Tuning a minibinder against a DnaD domain protein

The binder in this study covered a mostly helical patch on a DnaD domain protein from Eubacteriales. A loop carrying positively charged side chains led into a helix whose exposed face mixed aromatic, aliphatic and polar groups. The binder was a helical miniprotein of 81 residues.

Target sequence: MYSKVIEFYLKKINSTASFSEVKLIDSYIDEMEEDLIIEAMNITIKNNKANTRYATRYIKAILDNWLNENITTLKQYRSKGGEQNARDEPTKRSFKKGYGTKI

Starting binder sequence: MSFLQEIYKKFSPEEDKKFFEAYKEFIAVATDLDEKEKKTGNLSKEEREKLKKYASVLDDDSPESRKEIERIIREEFLPNQ

Folding the sequences together gives this model.
Amino acid sequence: MYSKVIEFYLKKINSTASFSEVKLIDSYIDEMEEDLIIEAMNITIKNNKANTRYATRYIKAILDNWLNENITTLKQYRSKGGEQNARDEPTKRSFKKGYGTKI
Amino acid sequence: MSFLQEIYKKFSPEEDKKFFEAYKEFIAVATDLDEKEKKTGNLSKEEREKLKKYASVLDDDSPESRKEIERIIREEFLPNQ
Repeated sequence: MYSKVIEFYLKKINSTASFSEVKLIDSYIDEMEEDLIIEAMNITIKNNKANTRYATRYIKAILDNWLNENITTLKQYRSKGGEQNARDEPTKRSFKKGYGTKI
Repeated sequence: MSFLQEIYKKFSPEEDKKFFEAYKEFIAVATDLDEKEKKTGNLSKEEREKLKKYASVLDDDSPESRKEIERIIREEFLPNQ
């Protein structure tokens, strides 16, 4: 029986996931709210990184950053998302530098 | 301890944010190169060497690979303007 996080991951992010990839994602369920983990997966989909070689690494980077910011629930994320002035760019108009974008 | 937690011990909150955004971009670039190779099989010599370099450190989670990722991000992905 899979959790809703693992089911979402397998269906939307990585249908050919290895056992170790599943274990990695599963390890976050003890650390943070499942809906927040799914939000990281939604971000990955939105950025066109789902079903790619490093999709799981991309998700891990997001989750680890949120844990460092002490964001463990979707409510916390959305509250801080509306007030991300201290942690992220103040607006989405911040432009990418030339390094590594759009390859 | 995760890679980002190790990095965040070294830096101010502003540096942490910049590093995180650059780290995401690094992963994205490696992903795009891998996808281009899969779809076209037609990477330039420079692109092939770059994919090889990035994949070698992303496929592993050793202390040595983390150190190399940090170096790559600082040298290739952080603005120095």

All the structures and outcomes described here came from calculation, and none was measured in an experiment.

In the starting model, the binder's second helix supplied most of the interface. Its F20, Y23, K24 and I27 lay along the target helix, among R57, Y58, A61, I62 and N65, while its A30, T31, D32, D34 and E35 met the target loop at K49, T52, R53 and Y54. From the binder's third helix, L58 and D59 reached target R53, Y54 and R57. At the other end of the patch, binder S2, L4 and Y8 covered target A61, D64, N65 and N68. A script chose the mutations, and each trial was built on the running best and compared with it.

Trial 1 made D32S in the second helix, and the result was a poorer predicted binder. The aspartate had formed a salt bridge with target K49, which a short, neutral serine cannot reproduce. Losing that charge pair was a plausible cause, although the variant could not be placed reliably on the target. The starting design remained the running best.

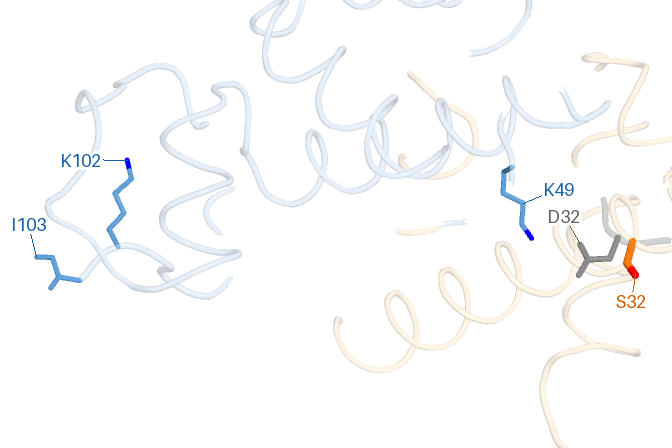
Binder mutation D32S near target K49, K102 and I103, with the old side chain in gray, the new one in orange and target residues in blue. Here and below, any dashes link polar atoms that lie close in one sampled model; the discussion ignores those that don't recur across predictions.

Trial 2 combined Y23H and F77H, a pair disfavored by the calculation. Binder Y23 had hydrogen-bonded to target R57 and rested against A61, whereas F77, in the fourth helix, had no lasting contact with the target. Histidine may have been too short to do both of the tyrosine's jobs, but the new binding geometry was uncertain, and the two mutations were not separated.

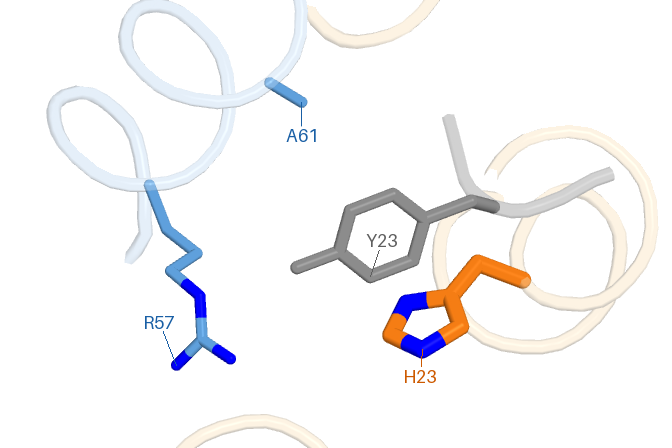
Y23H with target R57 and A61, the variant superimposed on the earlier design's pose.

In trial 3, E25D and V29I together brought a large predicted gain. Both were conservative changes in the second helix, one shortening an acid and the other enlarging a branched hydrophobic side chain. Neither position held a steady target contact before or after, so although the binder shifted on the target, the contacts did not explain the gain. Both mutations were carried forward in the new running best.

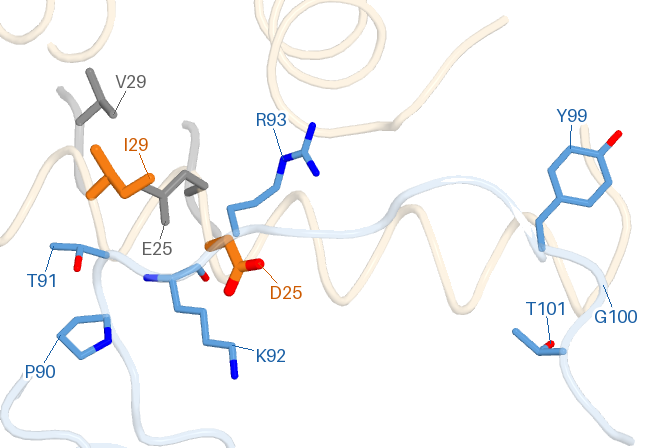
E25D and V29I with target residues P90 to R93 and Y99 to T101.

Trial 4 introduced K24L, which was expected to make a much stronger binder. The lysine, in the second helix, had leaned on target Y58. Leucine kept that contact and also reached I62, while the binder moved and its L4 lost contact with target D64. A tyrosine ring beside an isoleucine offers a greasy surface, which probably suited a branched hydrocarbon better than a flexible chain with a charged tip. K24L joined the running best.

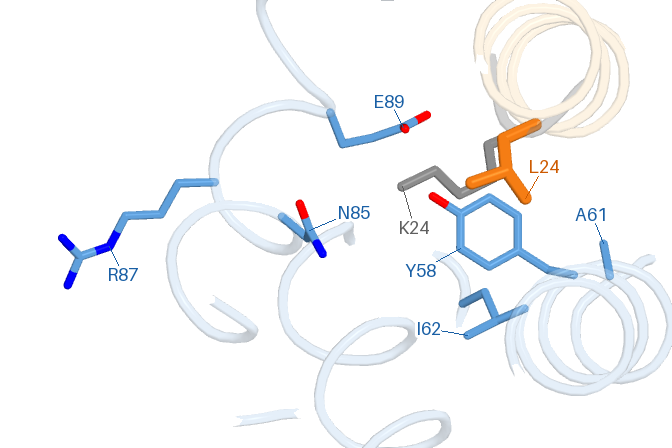
K24L with target Y58, A61, I62, N85, R87 and E89.

Trial 5, L58M with E75K, was computed to be about neutral. Like the leucine, methionine lay against target Y54 and R57 and made a backbone hydrogen bond to R57. Binder position 75 stayed out of the interface despite its reversed charge. The pose shifted and binder D59 lost its hydrogen bond to target Y54, with no evident net cost. Neither mutation was kept.

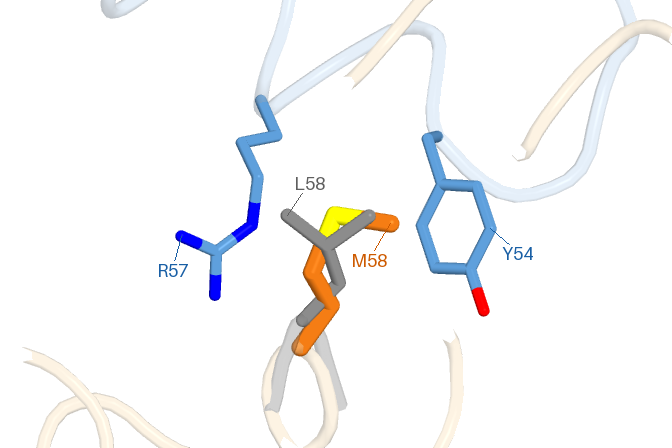
L58M with target Y54 and R57, the old binder superimposed on the new pose.

Trial 6 tested K50A in the third helix and left predicted binding essentially unchanged. The lysine had no regular partner on the target, while the alanine met F95. In the altered pose, binder D25 and I29 both touched target R93, with D25 forming a salt bridge. These additions lay toward the end of the target chain, outside the main patch, and brought no clear benefit. The running best stayed as it was.

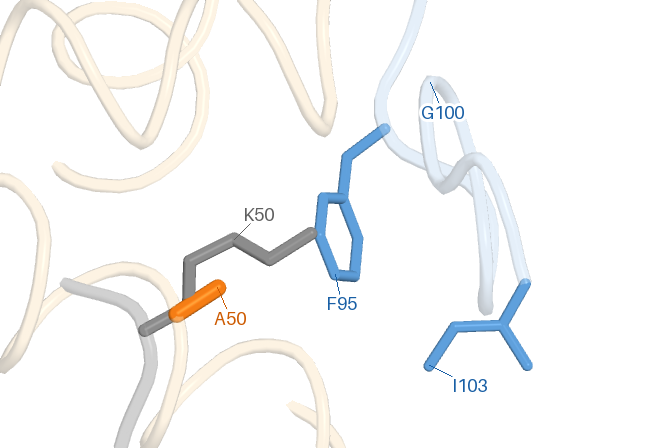
K50A with target F95, G100 and I103.

Trial 7 paired F20L with E21R and produced a predicted loss. Binder F20 had spanned target A61, I62 and N65, but in the shifted complex leucine reached only N65. Binder E21 had merely grazed target K92, and arginine found no steady partner. Uncovering the hydrophobic A61 and I62 seemed the likelier cause, though the charge reversal could have contributed. The pair was dropped.

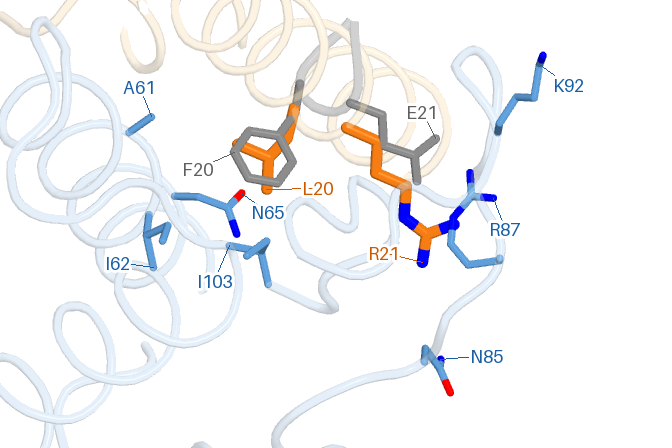
F20L and E21R with target residues including A61, I62, N65 and K92.

Trial 8 made F77P and L78M, and the calculation strongly disfavored them. Neither original residue, at the end of the fourth helix and in the loop beyond it, had consistently touched the target, and the variant had no dependable placement. Proline lacks the backbone hydrogen-bond donor that a helix uses, so damage to the binder's own fold was one possibility. Target contacts offered no explanation.

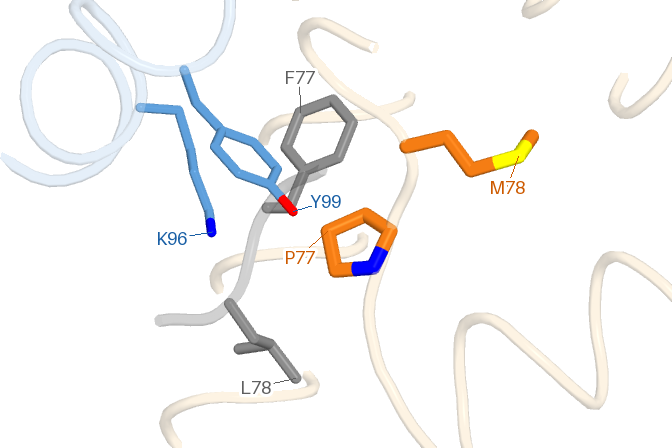
F77P and L78M with target K96 and Y99, the variant superimposed on the earlier design's pose.

Trial 9, I27V, gave a poorer predicted binder. The isoleucine, in the middle of the interface, had pressed against target R57 and Y58, and valine retained only Y58. As the binder moved, its L4 left target N65, its Y8 gained packing there, and its S2 exchanged packing on target D64 for a hydrogen bond. Valine is just one carbon smaller, which suggested that this position needed isoleucine's full reach.

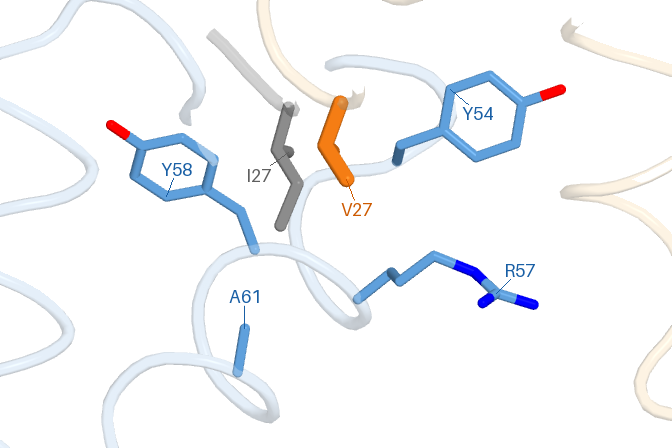
I27V with target Y54, R57, Y58 and A61.

In trial 10, F20L and D59E led to a large predicted loss. Binder F20 had covered target A61, I62 and N65, while D59 had made a salt bridge with target R53 and both hydrogen-bonded to and packed against Y54. Glutamate preserves the charge but holds it farther out, so the pair may have disturbed both ends of the interface. The model was too uncertain to show the new contacts or divide the blame.

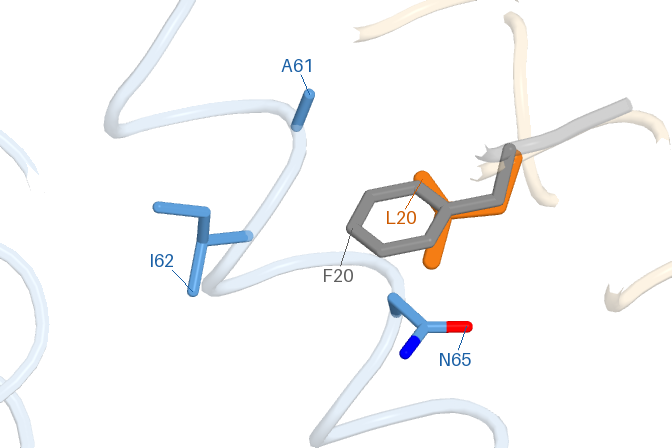
F20L with target A61, I62 and N65.

Trial 11 combined E21D and D60S, which the calculation neither favored nor disfavored. Shortening binder residue 21 removed only a glancing contact with target K92. In the loop after the third helix, residue 60 kept its hydrogen bond to target R57 despite a shift in pose. That bond came from the backbone, which probably explained why serine could stand in for aspartate. The running best was unchanged.

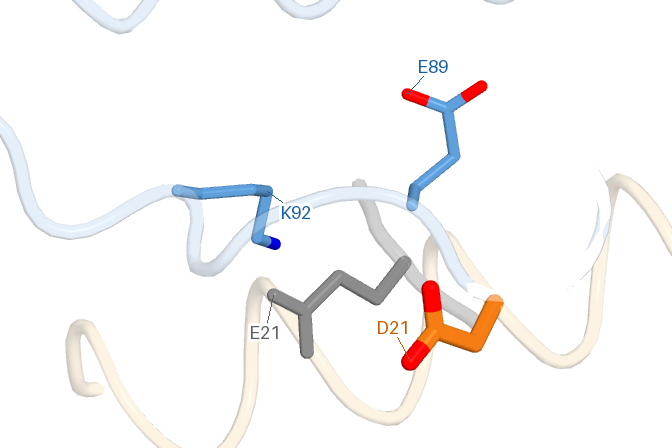
E21D with target E89 and K92.

With P79K, trial 12 made no appreciable difference to predicted binding. The position lay in the binder's tail, and although the pose shifted, neither proline nor lysine settled against the target. Even a sharp change in chemistry appeared to matter little there, and the mutation was not retained.

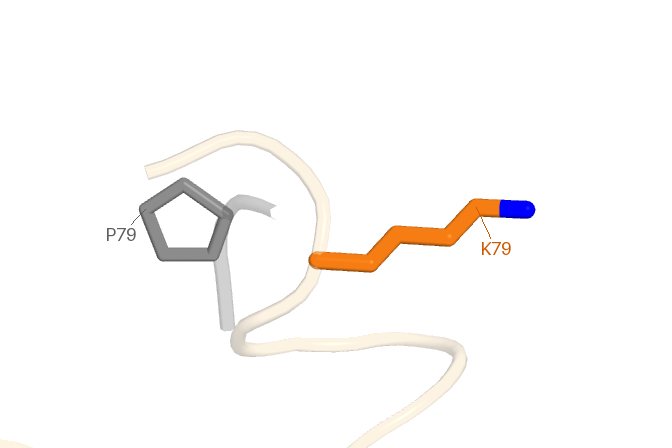
P79K, the old binder superimposed on the new pose, with no target residue near enough to be drawn.

Trial 13 introduced T31S and D32E, and the variant was expected to bind about as well as the running best. The threonine had packed against target K49 and T52, whereas serine only brushed these and Y54. Glutamate preserved the salt bridge to K49, and binder A28 gained packing on the same lysine. Set beside D32S, this suggested that charge mattered more than length at position 32. Neither change was carried forward.

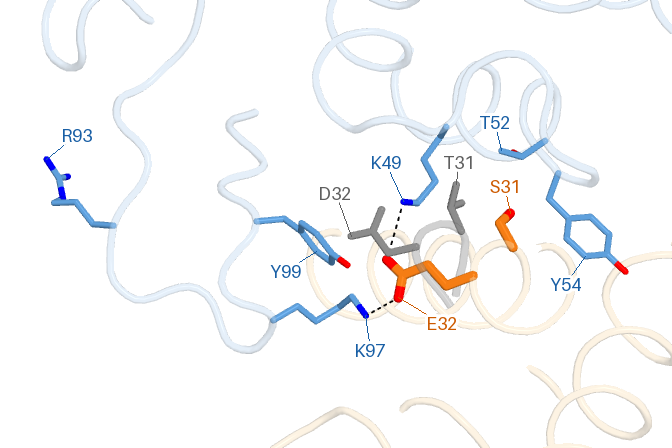
T31S and D32E with target residues including K49, T52 and Y54.

Trial 14, A28Y, was computed to be highly unfavorable. The alanine, in the second helix, had scarcely reached target K49. Tyrosine made fuller contact with K49 and also met P90 and T91, and the binder changed position. The bulky ring may have pushed the helix away from a better fit, at a cost that its own contacts could not repay.

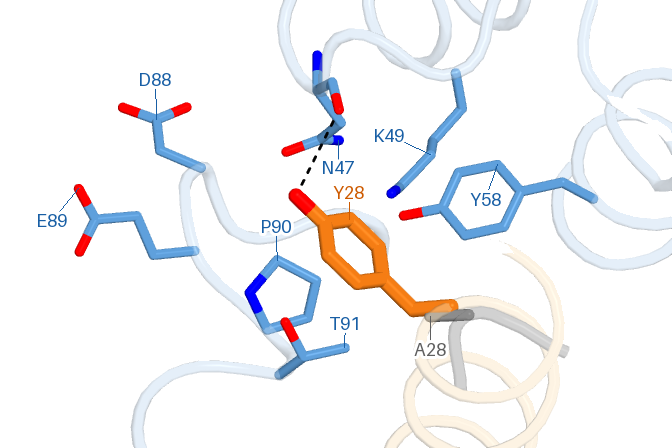
A28Y with target residues including K49, Y58, P90 and T91.

Trial 15 combined Y23M with I27V and yielded a much poorer predicted binder. Methionine lost the tyrosine's hydrogen bond to target R57 and only skimmed A61, while valine this time touched both R57 and Y58. In the rearranged complex, binder F20 gained target D64 and N68 and binder L24 gained A61, but S2 and L4 lost their packing on the target helix. The loss exceeded that of I27V alone, pointing to an added cost from replacing Y23.

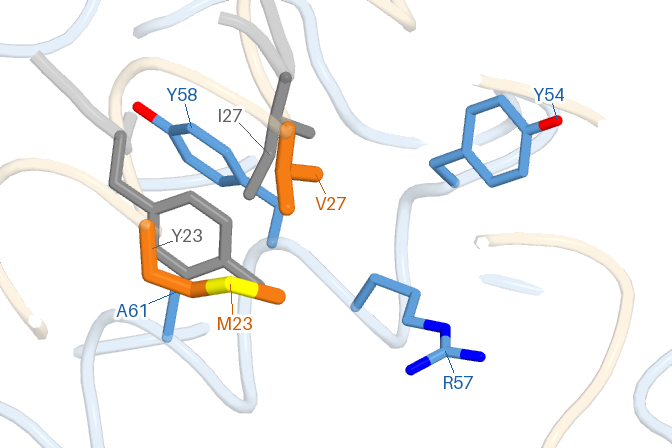
I27V and Y23M with target Y54, R57, Y58 and A61.

Trial 16 made Y23M and L58E, and the product was expected to be a far weaker binder. Both original residues had engaged target R57, with Y23 also lying on A61 and L58 on Y54. No trustworthy arrangement emerged for the variant. Methionine lacks the tyrosine hydroxyl, and glutamate puts a charge where leucine had provided hydrophobic packing, so either or both could have been responsible.

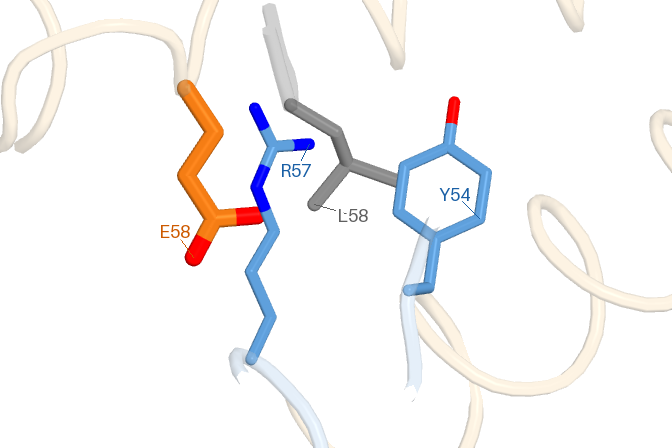
L58E with target Y54 and R57.

Trial 17 placed A55M in the third helix, with no clear predicted gain or loss. Alanine had made only faint contact with target R53 and Y54. Methionine packed against both, but binder D34 lost its salt bridge to R53. The new packing and the lost charge pair may have roughly cancelled, and the running best kept its alanine.

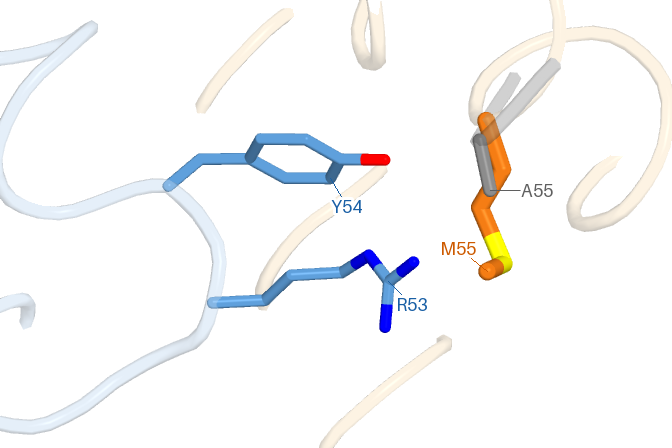
A55M with target R53 and Y54.

In trial 18, A30L and T31D were strongly disfavored by the calculation. Leucine lay against target Y54, as alanine had. Aspartate kept the threonine's contacts with target K49 and T52, added Y54, and hydrogen-bonded to T52 and the backbone of R53 and Y54. The pose shifted, and the backbone of binder A28 gained a hydrogen bond to K49. These richer contacts did not account for the loss. Crowding by leucine or the cost of burying a charge might have done so.

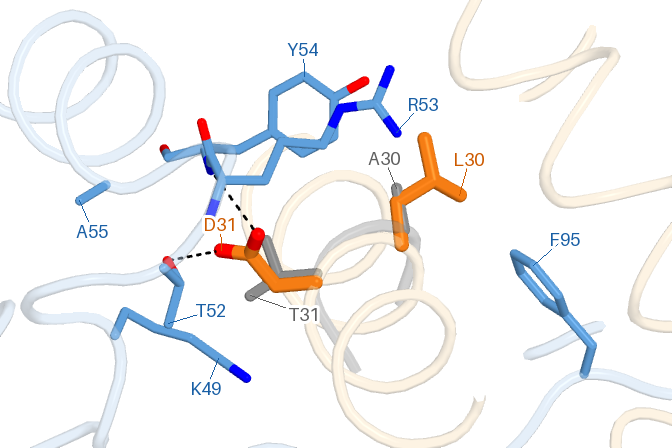
T31D and A30L with target residues including K49, T52, R53 and Y54.

Trial 19 paired D16S with I69M and gave a better predicted binder. Serine, in the second helix, gave up the aspartate's marginal contact with target N68, while residue 69, in the fourth helix, only grazed target R57 before and after. The binder shifted, and its L4 gained packing on target D64 and a backbone hydrogen bond to N68. The benefit may therefore have been indirect, and it could not be assigned to either mutation alone. Both were kept.

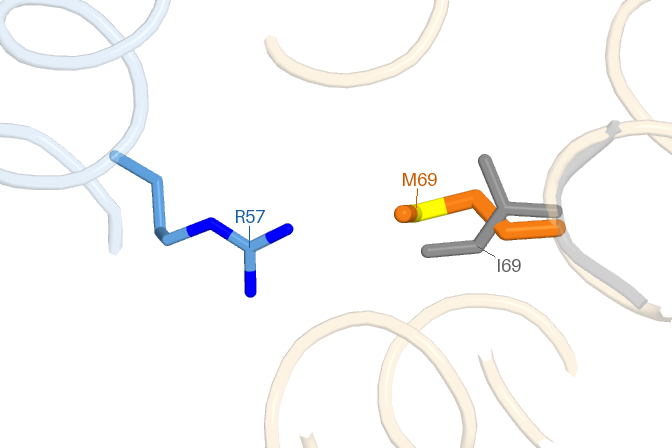
I69M with target R57, the old binder superimposed on the new pose.

That design was the best overall. It carried D16S, K24L, E25D, V29I and I69M, and it was a far better predicted binder than the start. Its interface was modelled with confidence, and in it binder I29 rested against target Y99 and I103, contacts that had not been steady when the mutation first appeared.

Final binder sequence: MSFLQEIYKKFSPEESKKFFEAYLDFIAIATDLDEKEKKTGNLSKEEREKLKKYASVLDDDSPESRKEMERIIREEFLPNQ

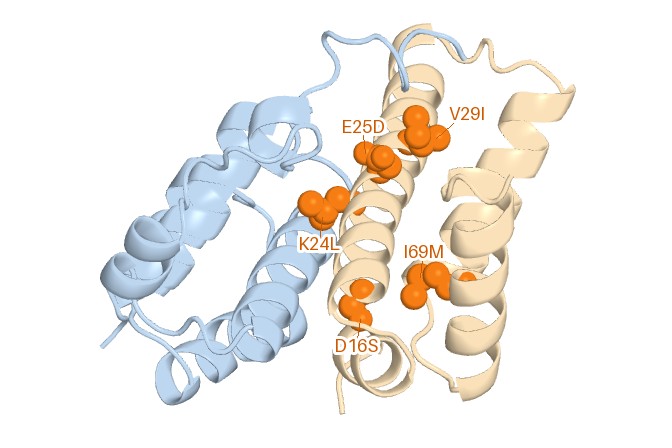
The whole final complex, with the target in pale blue, the binder in pale orange and the side chains that differ from the start as orange spheres.

Against the target helix, the predictions favored a well-fitted hydrophobic stripe on the binder: phenylalanine at 20 over target A61 and I62, leucine at 24 over Y58 and I62, and isoleucine at 27 against R57 and Y58. Beside these they favored tyrosine at 23, able to hydrogen-bond to R57. Single mutations supported the choices at 24 and 27, while the evidence for 20 and 23 came from pairs. Binder L4 and Y8 covered the end of this helix but were never varied.

Around the target's basic loop, the predictions favored acidic partners. Either aspartate or glutamate at binder position 32 paired with target K49, and the best design kept D34 and D59 against R53. Leucine or methionine at binder position 58 suited target Y54. The changes to avoid, by these calculations, were shrinking the hydrophobic stripe, removing the charge at 32 and putting a bulky ring at 28, along with the combinations that placed leucine and aspartate at 30 and 31, an acid at 58 or proline at 77. Extra contacts alone were a poor guide to predicted binding, and the clearest gain from a single mutation came from matching a hydrophobic side chain to a hydrophobic part of the target.